Designing an antibody Fv against UPF0434 protein CMQ85_03870

The target was UPF0434 protein CMQ85_03870, from a Gammaproteobacteria bacterium: MNKNLLNMLVCPVTKSKLYYNKVSNELISLPARLAFKIKDDIPVMLESEARQIDHDEYEKFKELFLK

The starting Fv, with its heavy (H:) and light (L:) chains each numbered sequentially, was: VH: QVQLQESGPGLVKPSETLSLTCTVSGGLISRGNYFWGWIRQPPGKGLEWIGSISSDGSTNYNPSLKSRVTISVDTSKNQFSLKMNSMTAADTAVYYCARQEFLINLKVPNRIVLLVAYWGQGTLVTVSS VL: QSALTQPPSVSGAPGQRVAISCTGSSANIGGGAFVHWYQQLPRTAPKLLIYGYDSRPSGVPDRFSGSQSGTSASLVITGLQPEDEADYFCQSNDRNGFALVFGTGTKVTVL

The predicted pose of the binder on its target:
């Protein structure tokens, strides 16, 4: 997986920066509160298939990615 | 939750210009990273992609139709439109507007993945004298 | 733009398995372009059924499955139901462009 290309991806909903969470193999959109899975090197950046991030998970991602 | 609705005339005379508008609700055209497209289907036949426009105004057209097609976006009205010149009977079809999803293959990044997750209901356009 | 080739029709009795082929070329399916599938019920707009060759959107039953190899793809319906009677279209894009390429369509008939 190309990490430089990963860092250039933007959320399809908000156009905001996405953060890669290695533990879950997901791309996190903090403004949209969505997580997109990566399947076969394709980030599945479909809003309807994205996982919702609850408040507790959102706060943890903020600490992890926005310090 | 995004909804798309086509509007425009159902009847067009030969040689005249078709003008269709797609009104988007439940989301903003200016927000997000999508292509807004037009696809048509002659009665009882298959689907033909006409073209698409991104929120920044970049267009892509089916090469076989490019000479007579214009797609535009009006972000202030949250609409995008199709104009197709020189209509003939062969252009009789149901016309769909669509939101096209764009995915990147991280292993082969110049290979674009395009699909349609949201379709309008379709509008029949008949070309007749 | 070349259409992807599908059989015009396939049929099966309820509970049976049917398969729909989708054949393209190196200009579309070949070289890594993924195939997607749409179900079109009578007098309705198409609906996304399979994306990324084998992934089901939420709400699509697991009796629908997809696969892709080389320049071809396949949609399989197991446990065929009367409500599966519809037209099915495959779709890819041209290898390096933004053009959608649809298949010719397959009518599935439930006997």
């Amino acid at each position: 997986m190309n990490k430089n290309l990963l860092n250039m991806l933007v959320c399809p909903v908000t156009k905001s920066k996405l953060y890669y969470n290695k533990v879950s193999n997901e791309l996190i959109s903090l403004p949209a509160r969505l997580a997109f899975k990566i399947k076969d090197d394709i980030p599945v950046m479909l809003e309807s298939e994205a996982r919702q991030i609850d408040h507790d998970e959102y706060e943890k991602f903020k600490e992890l990615f926005l310090k | 939750q995004v909804q798309l609705q086509e509007s425009g005339p159902g009847l067009v005379k030969p040689s005249e210009t078709l003008s269709l508008t797609c009104t988007v609700s439940g989301g903003l055209i200016s927000r997000g990273n999508y292509f807004w497209g037009w696809i048509r289907q002659p009665p009882g036949k298959g689907l033909e992609w006409i073209g698409s426009i991104s929120s920044d105004g970049s267009t892509n057209y089916n090469p076989s139709l490019k000479s007579r097609v214009t797609i535009s976006v009006d972000t202030s009205k949250n609409q995008f439109s199709l104009k197709m010149n020189s209509m003939t009977a062969a252009d009789t079809a149901v016309y769909y507007c669509a939101r096209q999803e764009f995915l990147i293959n991280l292993k082969v990044p110049n290979r674009i993945v395009l699909l349609v997750a949201y379709w309008g209901q379709g509008t029949l356009v008949t070309v007749s004298s | 733009q070349s259409a992807l080739t599908q059989p015009p029709s396939v049929s099966g009795a309820p509970g049976q398995r049917v398969a729909i082929s989708c054949t393209g070329s190196s200009a579309n399916i070949g070289g890594g372009a993924f195939v997607h599938w749409y179900q079109q019920l009578p007098r309705t707009a198409p609906k996304l059924l399979i994306y990324g060759y084998d992934s089901r959107p939420s709400g699509v039953p697991d009796r629908f499955s997809g696969s892709q190899s080389g320049t071809s793809a396949s949609l399989v319906i197991t446990g065929l139901q009367p409500e599966d009677e519809a037209d099915y279209f495959c779709q890819s894009n041209d290898r390096n462009g933004f053009a959608l390429v649809f298949g010719t369509g397959t009518k599935v008939t439930v006997l």

Every structure here was computed, and every verdict on binding came from those models, with nothing measured.

1. We begin with L:D54Q, in CDR-L2. The starting design had no reliable placement on the target, so L:Asp54 had no contacts to speak of. Compared with that first template, the swap was predicted to reduce affinity. The glutamine version could not be placed either, leaving no contacts to explain the drop, and the aspartate stayed.

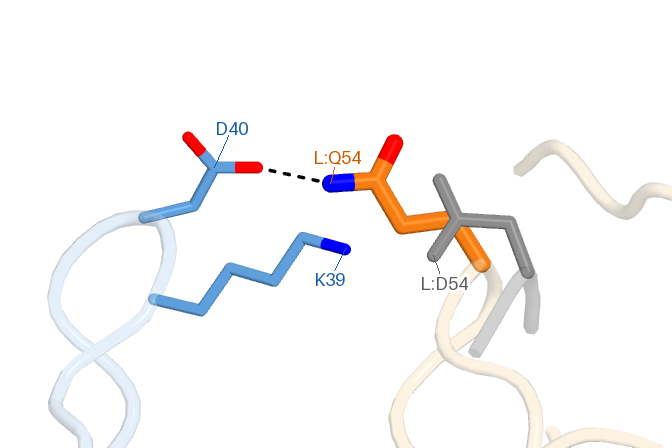
The L:D54Q site is shown near target Lys39 and Asp40, with the old side chain in gray, the new one in orange and target residues in blue. Only one of the repeated predictions is pictured each time, with dashes for its possible hydrogen bonds; the discussion ignores those that don't recur across predictions.

2. Next came H:K107R, in CDR-H3, where the lysine likewise had no known partner. Predicted affinity went up, and this became the template. The complex now had a credible arrangement, in which H:Arg107 lay against target Asp40, hydrogen-bonded to its backbone and formed a salt bridge with target Asp41. Lysine is positive too, so the advantage probably came from arginine's broad guanidinium group, which can offer hydrogen bonds in several directions to an acidic loop.

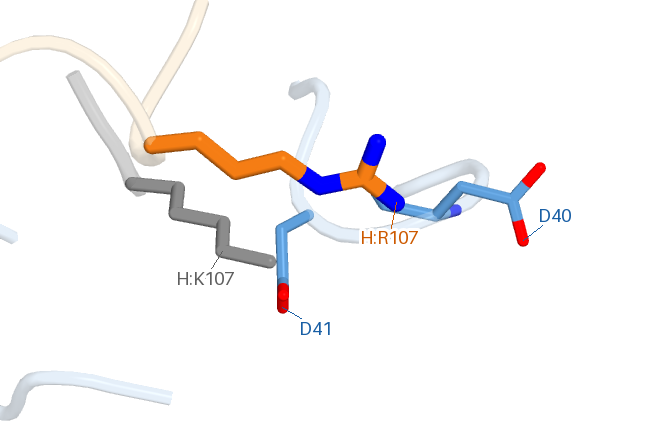
H:K107R is shown with target Asp40 and Asp41.

3. This round paired H:N110L in CDR-H3 with L:F34L in CDR-L1. H:Asn110 had only grazed Leu5 and Met8 on a target helix, while L:Phe34 rested on target Ile42. With these swaps, modelled binding got much better, and both were kept. H:Leu110 settled against target Leu5 and L:Leu34 maintained the Ile42 contact, although H:Asn33 lost touch with target Lys15. Replacing a polar amide beside a greasy helix is an appealing explanation, but the swaps came together and neither can claim the gain alone.

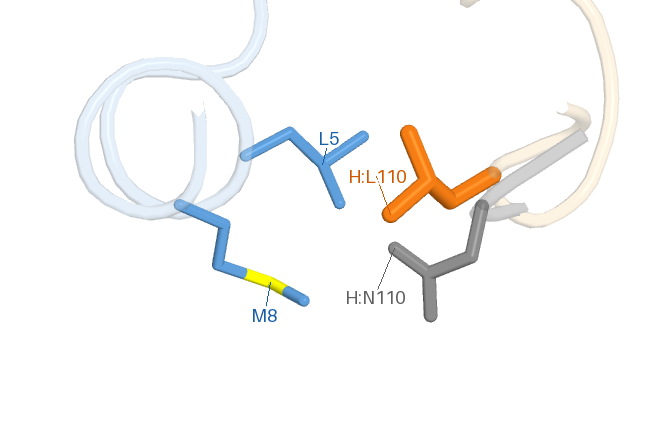
H:N110L is shown with target Leu5 and Met8.

4. Now we return to L:D54Q, this time in a template where L:Asp54 formed a salt bridge with target Lys39. The swap was predicted to reduce affinity sharply, so it was dropped. The model no longer settled on a binding position. Glutamine can hydrogen-bond but carries no charge, which suggests that the pairing with the lysine helped hold the light chain in place.

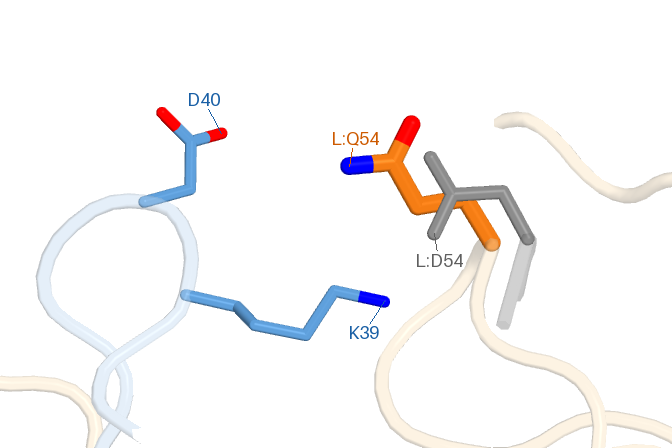
L:D54Q is shown with target Lys39 and Asp40.

5. Here H:R107Y and H:Y118K in CDR-H3 were combined with L:S55T in CDR-L2. H:Arg107 had been lying against target Asp40 and bonding to its backbone, H:Tyr118 skimmed target Ser48, and L:Ser55 hydrogen-bonded to target Lys39. Predicted affinity went down steeply, and the template stood. No dependable complex emerged. Losing the arginine beside the acidic loop would fit round 2, though either of the other swaps could have contributed.

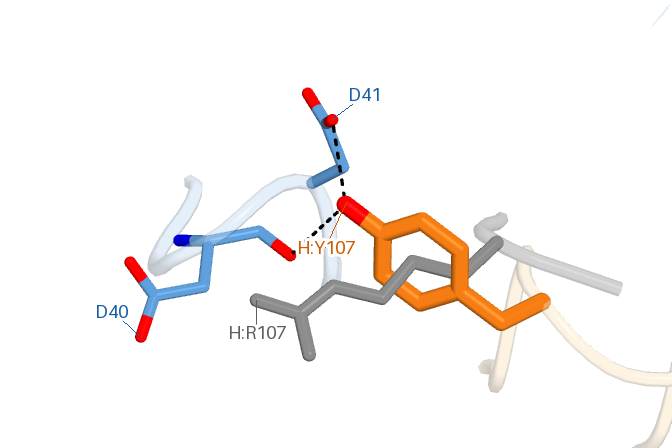
H:R107Y is shown with target Asp40 and Asp41.

6. The next swaps were H:F102L and H:N105S, both in CDR-H3. H:Phe102 had sat against target Pro12 and Met45, with a backbone-to-backbone hydrogen bond to Met45, while H:Asn105 brushed target Asp41 and Ile42. For this pair, computed binding got much worse, and neither was kept. The antibody could not be positioned with any certainty. Leucine may have been a poor substitute for a flat ring across the proline and methionine, but the serine's part could not be separated out.

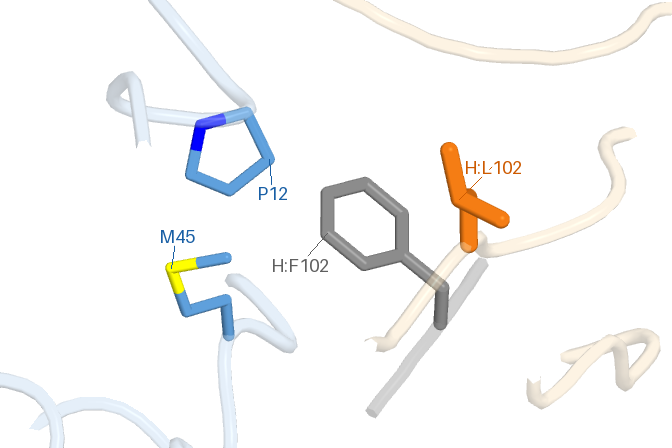
H:F102L is shown with target Pro12 and Met45.

7. Then came L:L34T on its own, at the CDR-L1 leucine that leaned on target Ile42. Against the template, it was predicted to weaken affinity greatly, and the leucine stayed. The resulting model was too uncertain to give contacts. Phenylalanine and leucine had both reached Ile42, so the shorter, more polar threonine probably offered too little hydrophobic surface.

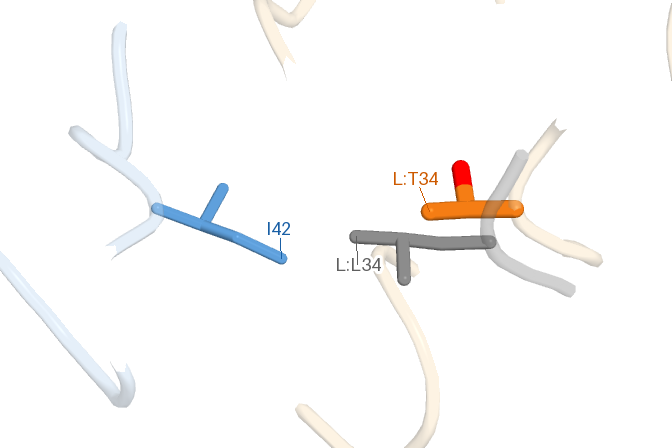
L:L34T is shown with target Ile42.

8. This round joined H:F102V with L:D54Y. The phenylalanine had covered target Pro12 and Met45, and the aspartate had paired with target Lys39. Predicted affinity fell a long way, and both were set aside. H:Val102 made only glancing contact with Met45, without the backbone bond or the Pro12 contact. L:Tyr54 rested on target Asp40 and hydrogen-bonded to it, but the salt bridge was gone. Elsewhere, hydrogen bonds to target Lys15 and Glu49 appeared, while those from H:Tyr34 and H:Glu101 to target Glu47 vanished. The new contacts apparently could not replace the old ones.

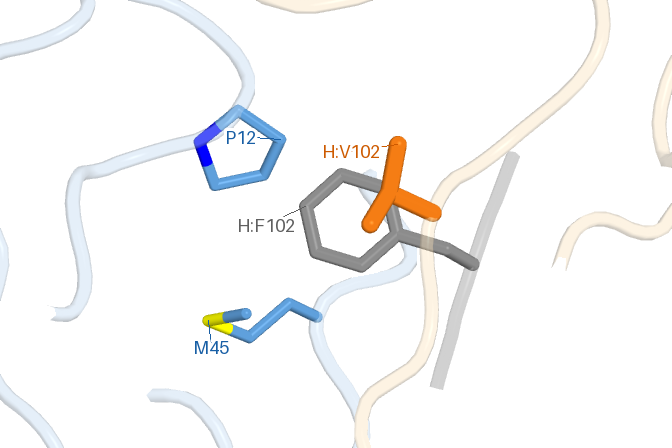
H:F102V is shown with target Pro12 and Met45.

9. Next were H:N33T and H:F35Y in CDR-H1, with H:P109K in CDR-H3. H:Asn33 had touched target Pro12 and shared a backbone hydrogen bond with it, while the other two had no lasting target contact. Here modelled binding got better, and all three entered the template. H:Thr33 kept the backbone bond and leaned on target Lys15 instead, while H:Tyr35 and H:Lys109 still had no steady partner. The contacts do not clearly explain the gain, which may have involved the shape of the loops.

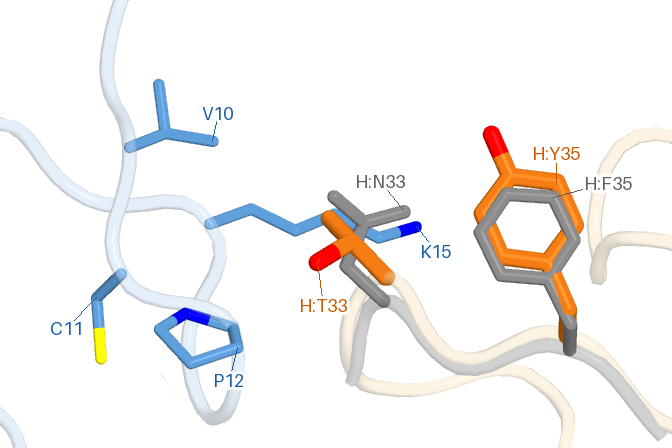
H:N33T and H:F35Y are shown with target Val10, Cys11, Pro12 and Lys15.

10. We then had H:R31S, in CDR-H1, where the arginine lightly touched target Val13 and Lys15. This swap was predicted to enhance affinity and was carried forward. H:Ser31 only skimmed target Val13, Thr14 and Lys15, but its surroundings shifted. H:Tyr34 came to rest on target Pro12 and Val13, and H:Glu101 on target Leu46, while H:Gly32 lost a backbone bond to Val13 and H:Thr33 left Lys15. Removing a bulky positive side chain near a lysine plausibly let the loop sit more comfortably.

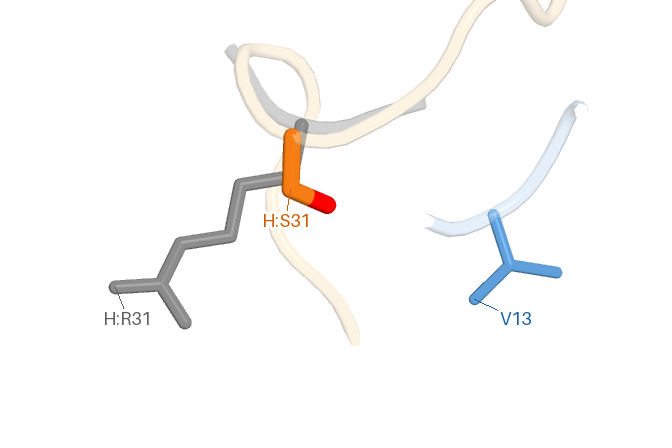
H:R31S is shown with target Val13.

11. This round combined H:S31D with H:F102I. The serine had been brushing target residues Val13 to Lys15, and the phenylalanine still held target Pro12 and Met45. Predicted affinity went down heavily, so the template was unchanged. H:Asp31 just reached Val13 and formed no salt bridge with Lys15. H:Ile102 grazed target Met45 and Leu46 without the backbone bond, and H:Glu101 lost its bond to target Glu47, despite some new contacts elsewhere. The resemblance to valine in round 8 suggests that a beta-branched side chain fitted poorly at H:102, although the aspartate may share the blame.

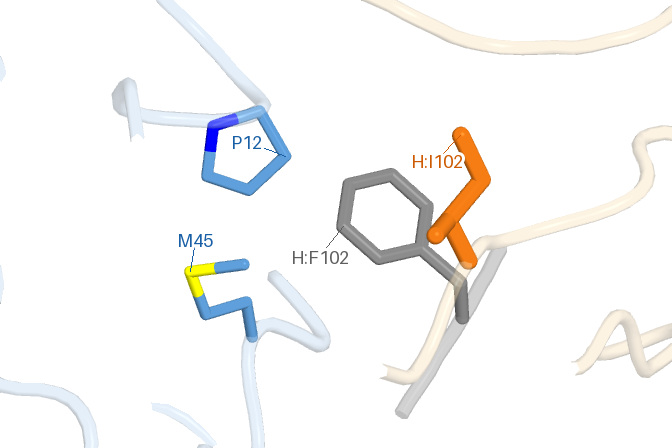
H:F102I is shown with target Pro12 and Met45.

12. Now consider H:T33P in CDR-H1 with H:I104Y in CDR-H3. H:Thr33 had a backbone bond to target Pro12, while H:Ile104 nestled among target Leu9, Pro43 and Met45 and bonded to the Pro43 backbone. Computed binding got far worse, and the pair was discarded. No trustworthy arrangement remained. Proline has no backbone NH to donate, and tyrosine may have been too bulky for the isoleucine's niche, so either could have been responsible.

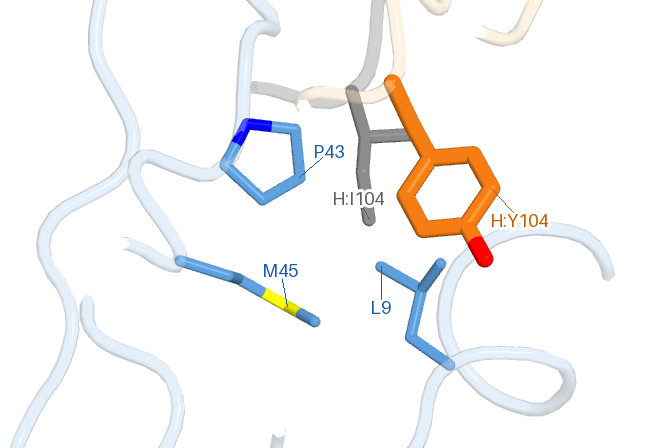
H:I104Y is shown with target Leu9, Pro43 and Met45.

13. The next pair, H:E101L and H:L103F, sat in CDR-H3. H:Glu101 had rested on target Leu46 and hydrogen-bonded to the backbone of target Glu47, despite their like charges. H:Leu103 lay across target Ile42, Val44 and Leu46. Relative to the template, the swaps were predicted to reduce affinity severely, and were rejected. The model could not place the antibody reliably. Leucine would remove the charge repulsion but also the side chain's ability to hydrogen-bond, and phenylalanine may have crowded the target strand.

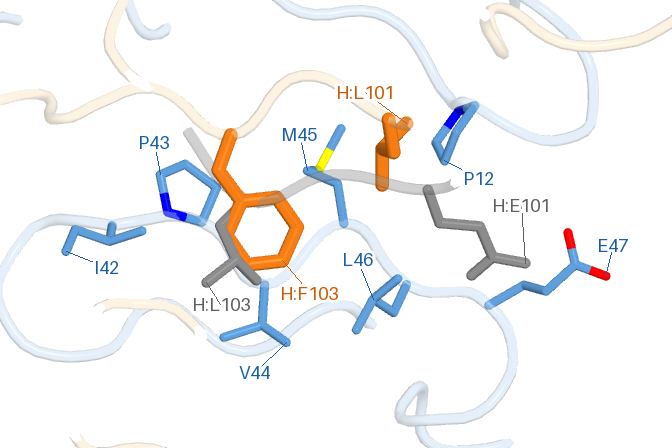
H:L103F and H:E101L are shown with target Pro12 and the stretch from Ile42 to Glu47.

14. Then came H:F102Y with H:N105L. The phenylalanine had its familiar hold on target Pro12 and Met45, and the asparagine made only faint contact with target Asp41 and Ile42. Predicted affinity went up, giving a new template. H:Tyr102 preserved both side-chain contacts and the backbone bond to Met45, and H:Leu105 now pressed against Ile42, although H:Tyr34 let go of target Val13. Keeping the ring while adding hydrophobic contact probably suited this surface, but neither swap was tested alone.

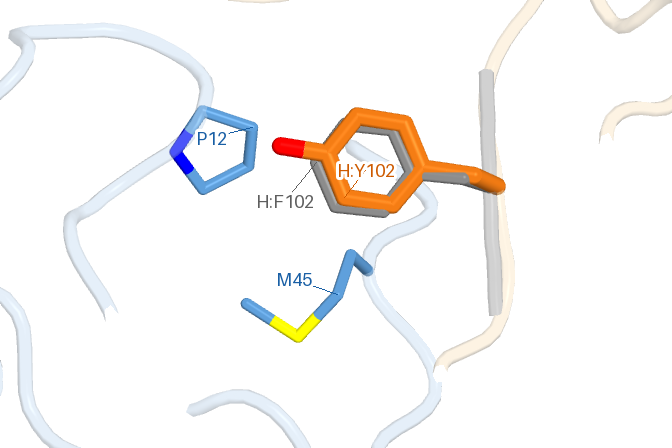
H:F102Y is shown with target Pro12 and Met45.

15. Now take H:I104P, at the isoleucine that sat among target Leu9, Pro43 and Met45 and bonded to the Pro43 backbone. With this swap, modelled binding got worse, and the isoleucine stayed. H:Pro104 touched the same residues but lost the backbone bond, as expected without an NH. H:Ser31 and H:Tyr34 also lost bonds to the target backbone, while new contacts included a bond from H:Leu106 to target Asn2. Side-chain contact alone was apparently not enough here.

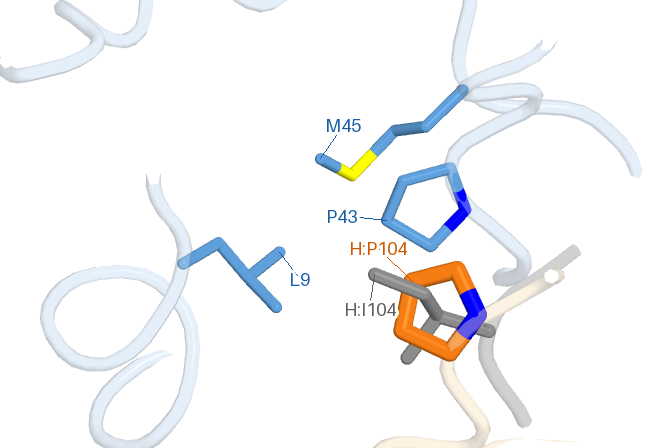
H:I104P is shown with target Leu9, Pro43 and Met45.

The best design was therefore the round 14 template, predicted to bind far better than the start and with a confidently modelled interface. It carried H:R31S, H:N33T, H:F35Y, H:F102Y, H:N105L, H:K107R, H:P109K, H:N110L and L:F34L: VH: QVQLQESGPGLVKPSETLSLTCTVSGGLISSGTYYWGWIRQPPGKGLEWIGSISSDGSTNYNPSLKSRVTISVDTSKNQFSLKMNSMTAADTAVYYCARQEYLILLRVKLRIVLLVAYWGQGTLVTVSS VL: QSALTQPPSVSGAPGQRVAISCTGSSANIGGGALVHWYQQLPRTAPKLLIYGYDSRPSGVPDRFSGSQSGTSASLVITGLQPEDEADYFCQSNDRNGFALVFGTGTKVTVL

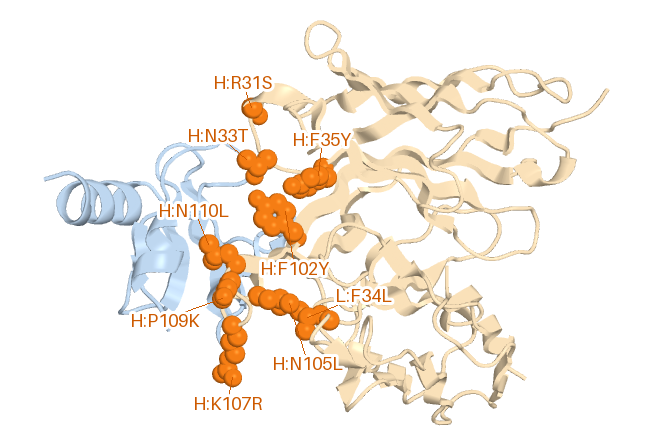
The whole final complex is shown with the target in pale blue, the binder in pale orange and side chains that differ from the start as orange spheres.

So what does this target want? The predictions favored a CDR-H3 running along the target's Asp41 to Met45 stretch, held by backbone bonds from H:Tyr102, H:Ile104 and H:Leu106. They favored an aromatic ring at H:102 over target Pro12 and Met45, and aliphatic side chains from H:103 to H:106. Leucines at H:110 and L:34 covered the target's Leu5 helix and Ile42.

Around that hydrophobic core, the models favored H:Arg107 by target Asp40 and Asp41, L:Asp54 and L:Ser55 at target Lys39, and a small, neutral H:Ser31 by target Val13. H:Tyr34, H:Arg99 and H:Glu101 held target Glu47, while L:Tyr51 bonded to target Lys37 and Glu49.

The clearest things to avoid, by these predictions, were removing the charge at L:54, a small polar residue at L:34 and proline at H:104. Aliphatic residues at H:102 and larger rings at H:103 or H:104 also fared badly, though always in the company of other swaps.